Target, the transcriptional regulator MraZ: MFRGATLVNLDSKGRLSVPTRYREQLLENAAGQMVCTIDIYHPCLLLYPLPEWEIIEQKLSRLSSMNPVERRVQRLLLGHASECQMDGAGRLLIAPVLRQHAGLTKEVMLVGQFNKFELWDETTWHQQVKEDIDAEQLATGDLSERLQDLSL

Starting design, a 93-residue minibinder: SENEKALKIFKELLKELRERGASEEVIDLFIDRFKYFYKASKKLAGKGYAYTLKQYFRALRTYGNQFQYDDDISDEDVKIVKDVFEKLKPKVQ

Here is the predicted structure of the unmutated complex.
Amino acid sequence: MFRGATLVNLDSKGRLSVPTRYREQLLENAAGQMVCTIDIYHPCLLLYPLPEWEIIEQKLSRLSSMNPVERRVQRLLLGHASECQMDGAGRLLIAPVLRQHAGLTKEVMLVGQFNKFELWDETTWHQQVKEDIDAEQLATGDLSERLQDLSL
Amino acid sequence: SENEKALKIFKELLKELRERGASEEVIDLFIDRFKYFYKASKKLAGKGYAYTLKQYFRALRTYGNQFQYDDDISDEDVKIVKDVFEKLKPKVQ
């Protein structure tokens, strides 16, 4: 389970430094193999260990190519999926087209999200957090049933 | 064992790369990457795990496919690497 946000560096060749605390489990569970793709709703990337991506891929294969919305989701997620392999220094090369999509620069937020990561440009991440907090403060009290069940 | 099968396939990979004229830089990159995987897999074997031949092959292929994004690697080497992995694919499946 991945959680928390960590500031990491993206070098001049587009290699992302994986935090040392994750490296051993990614080698054990995924042989250091990852898949990176776009998020269709936010200016960030999704980064999955290969076994977790294979579960997502199975779910995507069940969508109908005759449904325009489902076909668009398949095209965007599968069409941008890029395999990457963690190197001996713990780095992952992020494909150039993906770096452009997320506007990645030298400083990237690696955000743990249970079975995957999100990759955000640092500035974009902080703006997104501010907007999310502002939206929550303006919310008028309708929480989903699942949120109402949480004891925060 | 799966590690022994991986070593055998890796030796064939190096042979094919050399026969097609791959640069020594690319040869050394694959040797260094394979050593890394082999060490990792041997460590895991002590815990009752080991990488399978398919995992080794896929990891090396992913590494080689990323050469297309590396300006320091020639287009000729990128093509050689792709051709070698296509030739070896049936032996892993």
């Amino acid at each position: 389970m991945f959680r928390g946000a960590t500031l990491v560096n993206l070098d001049s060749k587009g290699r992302l430094s994986v935090p040392t605390r994750y490296r051993e489990q990614l080698l054990e569970n995924a042989a250091g193999q990852m898949v990176c793709t776009i998020d269709i709703y936010h200016p960030c990337l999704l980064l999955y260990p290969l076994p977790e991506w294979e579960i997502i891929e199975q779910k995507l294969s069940r969508l109908s190519s005759m449904n325009p919305v489902e076909r668009r989701v398949q095209r965007l997620l599968l069409g941008h999926a890029s395999e990457c392999q963690m190197d001996g220094a713990g780095r992952l090369l992020i494909a150039p087209v993906l770096r452009q999509h997320a506007g990645l620069t030298k400083e990237v937020m690696l955000v743990g999200q249970f079975n995957k990561f999100e990759l955000w440009d640092e500035t974009t991440w902080h703006q997104q957090v501010k907007e999310d907090i502002d939206a929550e403060q303006l919310a008028t009290g309708d929480l989903s049933e699942r949120l109402q069940d949480l004891s925060l | 064992s799966e590690n022994e099968k991986a070593l055998k396939i890796f030796k064939e990979l190096l042979k094919e790369l050399r026969e097609r004229g791959a640069s020594e830089e690319v040869i050394d990159l694959f040797i260094d990457r394979f050593k890394y995987f082999y060490k990792a897999s041997k460590k895991l074997a002590g815990k009752g795990y080991a990488y399978t031949l398919k995992q080794y092959f896929r990891a090396l292929r992913t590494y080689g496919n990323q050469f297309q994004y590396d300006d320091d690697i020639s287009d000729e080497d990128v093509k050689i690497v792709k051709d070698v992995f296509e030739k070896l694919k049936p032996k892993v499946q």

The site on MraZ combines nonpolar side chains (Leu27, Leu50, Leu93), acidic ones (Glu28, Glu54, Glu83) and the basic Lys13 with a strand and loop running from Glu83 to Gly88. The binder meets it with its second and third helices and nearby loops.

All structures and binding changes here come from computation, and none has been checked by experiment. Each variant mutates the parent, meaning the best binder so far, and is compared with it.

## Variant 1

What does Arg58Asn do in the binder's third helix?

Prediction: Predicted binding is unchanged. Arginine lies against target Gln33 and Leu50 and forms salt bridges with Glu54 and Glu83, whereas asparagine only grazes Gln33. Binder Arg61 picks up a bridge to Glu83, which may compensate. The parent is kept.

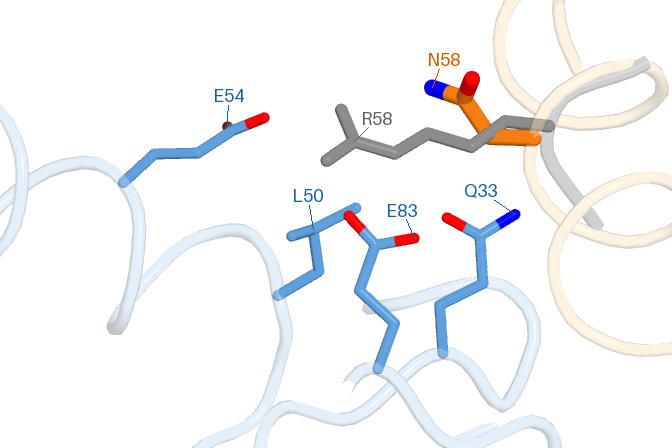
Arg58Asn with target Gln33, Leu50, Glu54 and Glu83, showing the old side chain in gray, the new in orange and target residues in blue. Throughout, dashed lines are the polar contacts of just the one model drawn; the text follows the consensus of the predictions, so the two can differ.

## Variant 2

How does Tyr36Asp, in the second helix, fare?

Prediction: It is predicted to be neutral and is not adopted. The ring's packing against target Leu27, Asp87 and Gly88 shrinks to a faint touch on Gly88. New contacts from binder Arg58, Tyr63 and Gln66 may offset that loss.

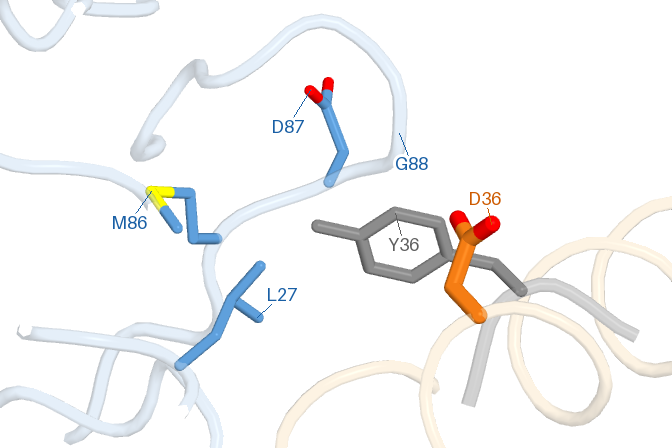
Tyr36Asp with target Leu27, Met86, Asp87 and Gly88.

## Variant 3

What follows from the loop mutation Asp72Asn?

Prediction: Predicted affinity is about the same, so Asp72 stays. Removing the charge ends a salt bridge with target Lys13. That pairing seems dispensable, perhaps because binder Asp70 also engages the lysine.

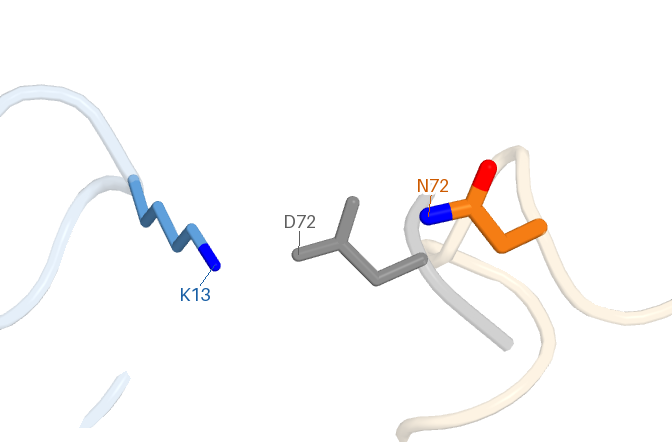
Asp72Asn with target Lys13.

## Variant 4

What happens when Tyr36Leu joins Ala59Tyr in the third helix?

Prediction: Predicted binding is greatly reduced. No reliable bound arrangement emerges, so contacts cannot explain the result. Binder Ala59 sits just within reach of target Gln33 and Gln85, where tyrosine might be too bulky, but either mutation could contribute.

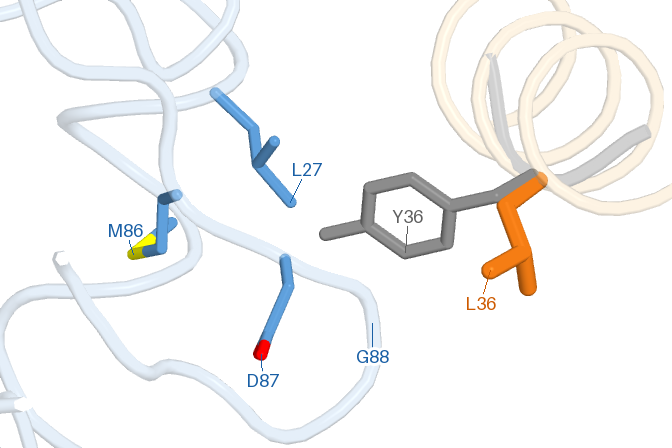
Tyr36Leu overlaid on the parent's pose, with target Leu27, Met86, Asp87 and Gly88.

## Variant 5

How do Asn3Leu and Phe37Leu, in the first and second helices, affect binding?

Prediction: Predicted binding is improved, and both are carried forward. Position 3 makes no lasting target contact, while the smaller Leu37 largely withdraws from target Gln85. Binder Arg33 and Tyr36 gain hydrogen bonds to the backbone of target Met86 and Asp87, and binder Ala40 meets target Leu27. The second helix may settle better, though neither mutation is tested alone.

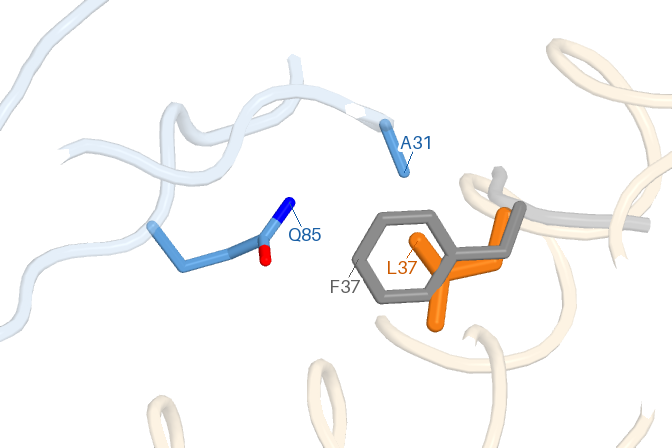
Phe37Leu with target Ala31 and Gln85.

## Variant 6

What is the effect of Gln66Ser in the third helix?

Prediction: Predicted affinity is much lower. Glutamine rests against target Cys84 and Leu93 and hydrogen-bonds to the Leu93 backbone. Serine is probably too short to do the same, although the variant cannot be placed reliably on the target.

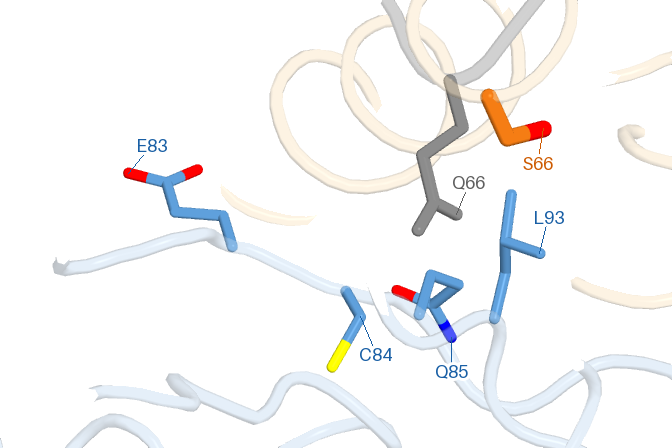
Gln66Ser with target Glu83, Cys84, Gln85 and Leu93.

## Variant 7

And what about Gln66Asn?

Prediction: This is also predicted to be strongly deleterious, again without a dependable model of the complex. Asparagine keeps the amide but is one carbon shorter, suggesting that reaching target Leu93 takes glutamine's full length.

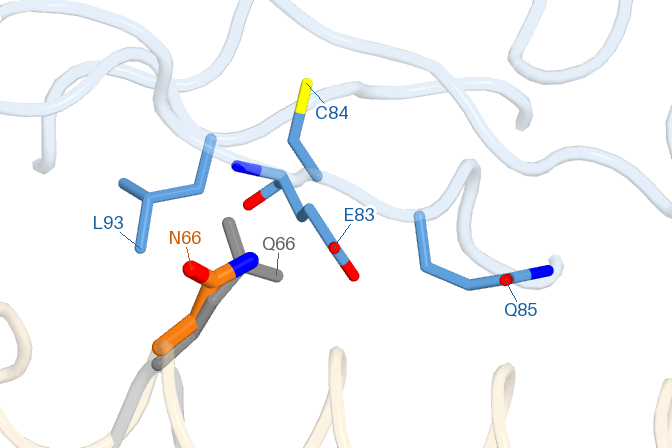
Gln66Asn with target Glu83, Cys84, Gln85 and Leu93.

## Variant 8

What does Tyr49Asn do in the loop between the second and third helices?

Prediction: It leaves predicted binding unchanged and is not kept. Both side chains merely brush target Glu28, so there appears to be little interaction to lose.

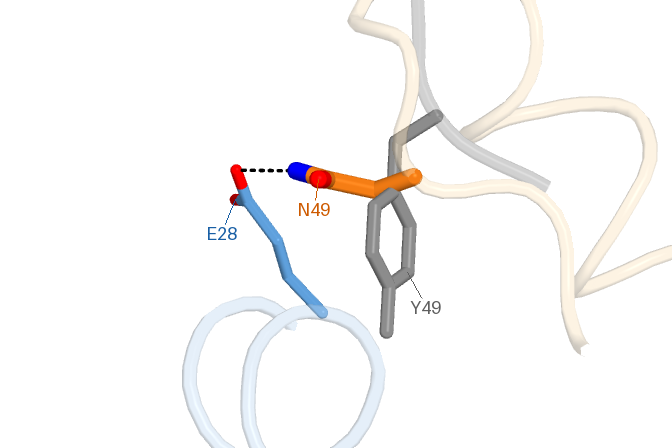
Tyr49Asn with target Glu28.

## Variant 9

How does the loop mutation Tyr51Phe fare alongside Ala59Leu?

Prediction: Predicted affinity is far lower, and the binder's placement is uncertain. Phenylalanine lacks the hydroxyl that presumably bonds binder Tyr51 to the target Leu27 backbone, while leucine adds bulk near target Gln33 and Gln85. Either could be responsible.

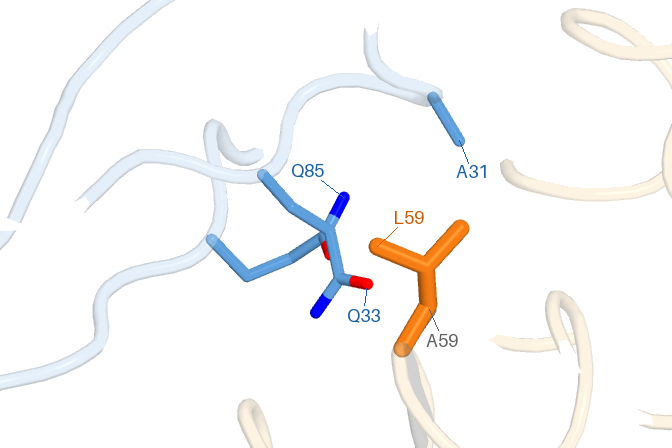
Ala59Leu overlaid on the parent's pose, with target Ala31, Gln33 and Gln85.

## Variant 10

What comes of Arg33Gln in the binder's second helix?

Prediction: Predicted affinity is much higher, making this the new parent. Glutamine keeps the hydrogen bond to the target Met86 backbone and gives up packing on Asp87. Binder Ala59 and Tyr63 now rest against target Gln33 and Gln85, although binder Thr62 loses a hydrogen bond to target Gln33. A shorter side chain making the same backbone bond may allow a closer fit.

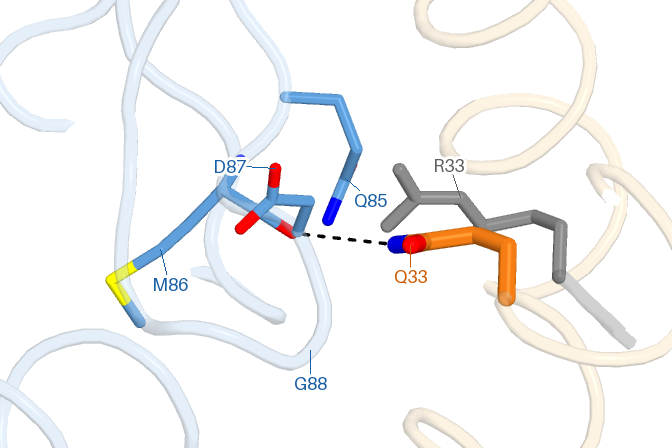
Arg33Gln with target Gln85, Met86, Asp87 and Gly88.

## Variant 11

What do Tyr36Trp and Gln66Leu do together?

Prediction: Predicted binding is reduced. Tryptophan adds contact with target Met86 but loses the hydrogen bond to the Asp87 backbone. Leucine still packs against target Cys84 and Leu93, yet cannot make glutamine's bonds to the Gln85 and Leu93 backbones. The missing polar contacts plausibly outweigh the extra packing.

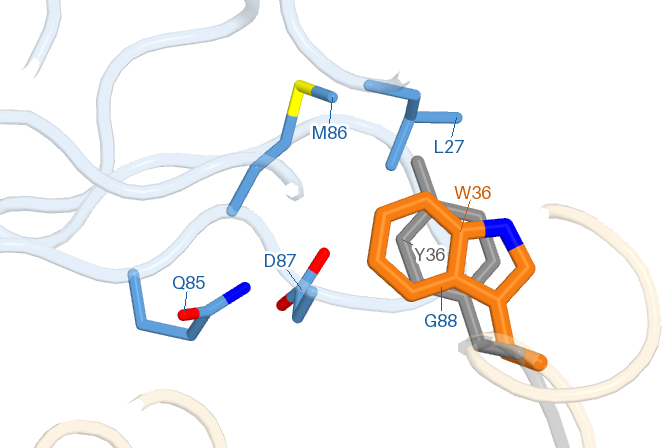
Tyr36Trp with target Leu27 and Gln85 through Gly88.

## Variant 12

How does the binder respond to Arg58Lys with Ala59Gln?

Prediction: The pair is predicted to be strongly deleterious. Lysine keeps the salt bridge to target Glu83 but not Glu54, and position 59 shifts its contact from target Gln33 to Gln85. Binder Tyr36 also loses its bond to the target backbone. Since Arg58Asn is tolerated in an earlier parent, crowding at 59 is a reasonable but unproven explanation.

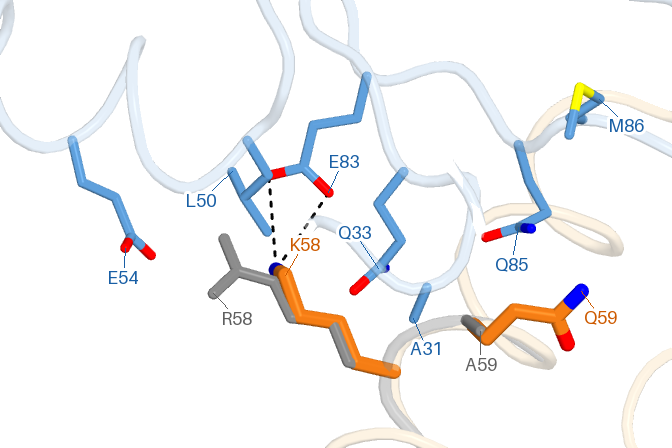
Arg58Lys and Ala59Gln with target residues including Gln33, Glu54, Glu83 and Gln85.

## Variant 13

What results from Tyr51Ile plus Gln55Arg in the third helix?

Prediction: Predicted binding is sharply reduced. Isoleucine still touches target Ala31 but loses the bond to the Leu27 backbone, and arginine only skims target Ala30, Gln33 and Pro51. Binder Lys47 loses its bridge to target Glu28, and binder Tyr36 its bond to target Asp87, suggesting a wider loosening.

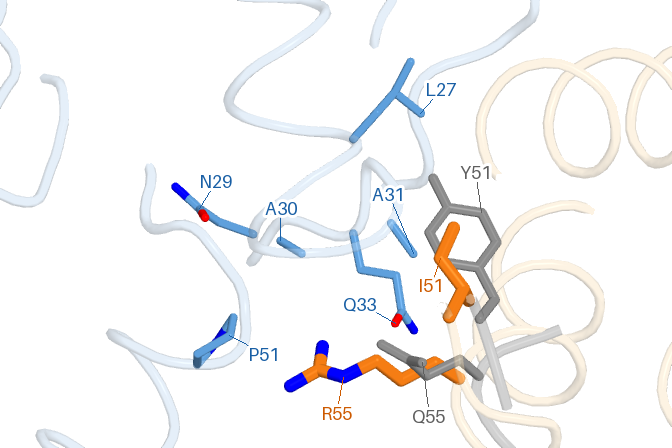
Tyr51Ile and Gln55Arg with target residues including Leu27, Ala31, Gln33 and Pro51.

## Variant 14

What happens with Tyr36Phe and Tyr49Lys?

Prediction: The pair is predicted to be beneficial, and both enter the parent. Phenylalanine gives up the bond to the target Asp87 backbone but covers Met86 as well as Leu27, Asp87 and Gly88. Lysine turns a glancing contact with target Glu28 into a salt bridge, and binder Lys47, Tyr51 and Asp70 gain packing. Ring fit and charge pairing may both contribute.

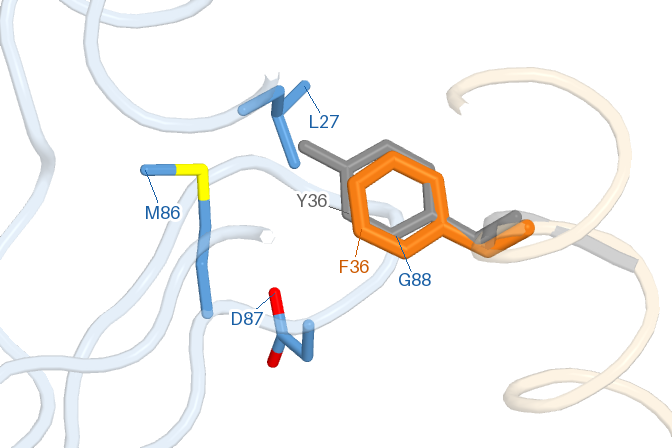
Tyr36Phe with target Leu27, Met86, Asp87 and Gly88.

## Variant 15

How do Ala59Tyr and Thr62Arg, a helical turn apart, fare?

Prediction: Predicted affinity is much lower. Arginine forms a salt bridge with target Glu83 but loses threonine's packing on Cys84 and Gln85. Tyrosine contacts target Ala31 and Gln33, while binder Tyr51 loses its hold on target Leu27. Two large side chains may disrupt a face that suits small ones.

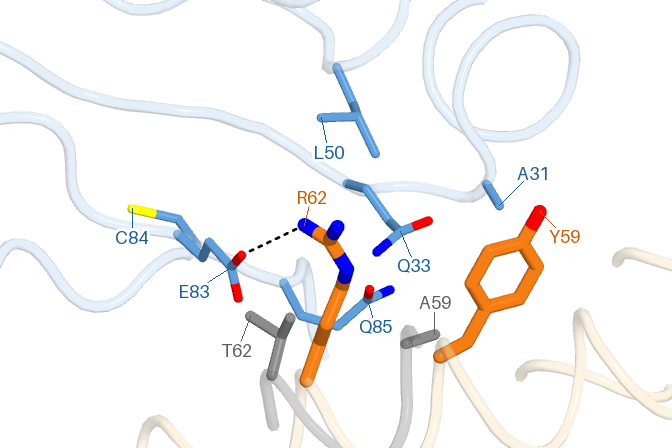
Ala59Tyr and Thr62Arg with target residues including Ala31, Gln33, Glu83 and Gln85.

## Variant 16

What is the effect of Phe36Asp with Arg58Ile?

Prediction: Predicted binding is greatly reduced. Aspartate retains only target Gly88 from the ring's contacts, and isoleucine retains only target Gln33, losing both salt bridges. Each position tolerates a single mutation in the starting design, so the cost here may reflect the double loss, the isoleucine itself or the changed parent.

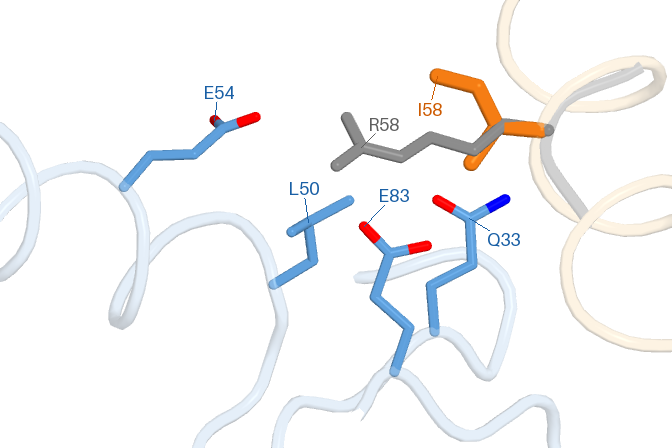
Arg58Ile with target Gln33, Leu50, Glu54 and Glu83.

## Variant 17

What does Glu19Ala do in the first helix?

Prediction: Predicted affinity is essentially unchanged, and the parent stays. Neither side chain has a stable contact with the target. Binder Asp70 loses its packing against target Lys13, apparently at little cost.

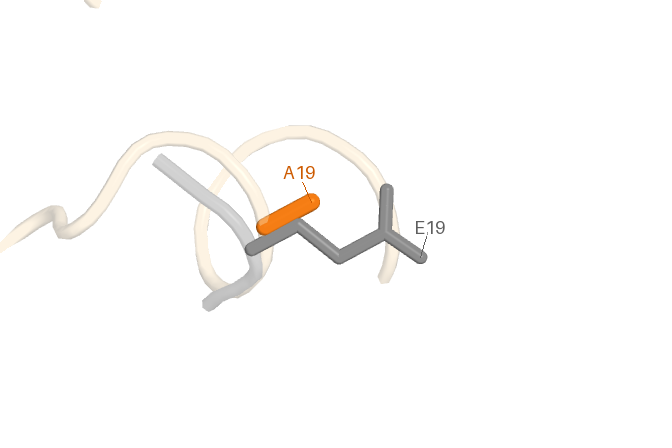
Glu19Ala, with no target residue near enough to draw.

## Variant 18

What follows from Ala40Val in the second helix and Asp70Glu in a loop?

Prediction: Together they are predicted to be neutral, and neither is kept. Valine touches target Leu27 as alanine does, while glutamate trades the bridge to target Lys13 for contact with Leu93. Gains and losses elsewhere seem to balance.

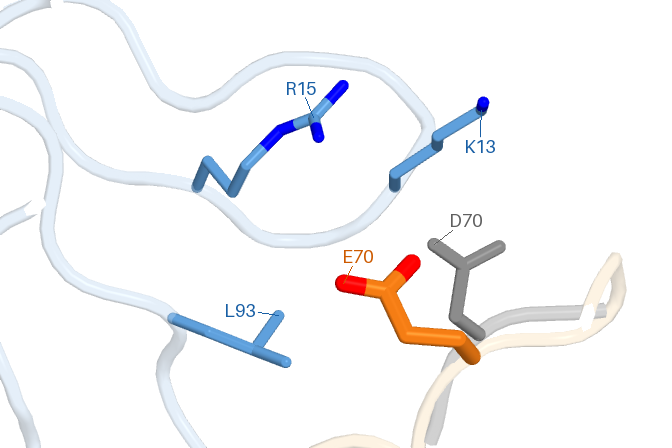
Asp70Glu with target Lys13, Arg15 and Leu93.

## The design and its target

The best design overall is variant 14, whose predicted affinity is much higher than the starting design's. It carries Asn3Leu, Arg33Gln, Tyr36Phe, Phe37Leu and Tyr49Lys, and its interface is modelled with confidence.

Final sequence: SELEKALKIFKELLKELRERGASEEVIDLFIDQFKFLYKASKKLAGKGKAYTLKQYFRALRTYGNQFQYDDDISDEDVKIVKDVFEKLKPKVQ

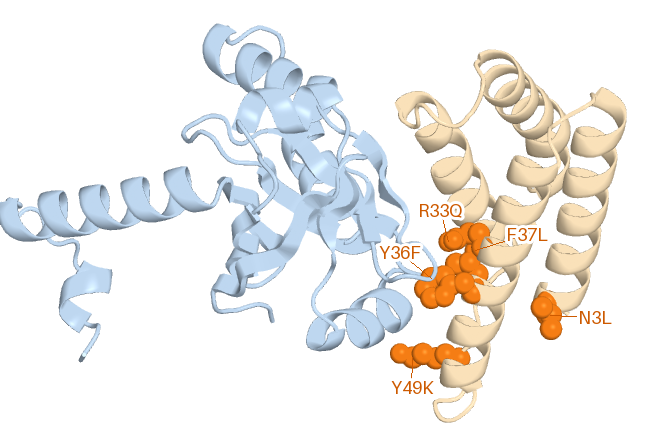
The final complex, with the target pale blue, the binder pale orange and side chains that differ from the start as orange spheres.

What, then, does MraZ want from a binder?

The predictions favor side chains that hydrogen-bond to its backbone: binder Gln66 to target Gln85 and Leu93, binder Gln33 to target Met86, and binder Tyr51 to target Leu27. The two glutamines have the clearest support, because single mutations test them.

Around these, the favored binder has an aromatic ring at 36 against target Leu27 and Met86 through Gly88, and compact Ala59 and Thr62 against the target's strands. Its Tyr69 covers target Leu93, Ala95 and Pro96, though no variant tests that position. Positive charges face the acidic patches, with binder Lys47 and Lys49 at target Glu28 and binder Arg58 at target Glu54 and Glu83. Individual salt bridges to target Lys13 appear less important.

The predictions argue against shortening binder Gln66 or stripping the contacts at 36 and 58 together. They also disfavor enlarging Ala59 or replacing Tyr51, although that evidence comes entirely from paired mutations.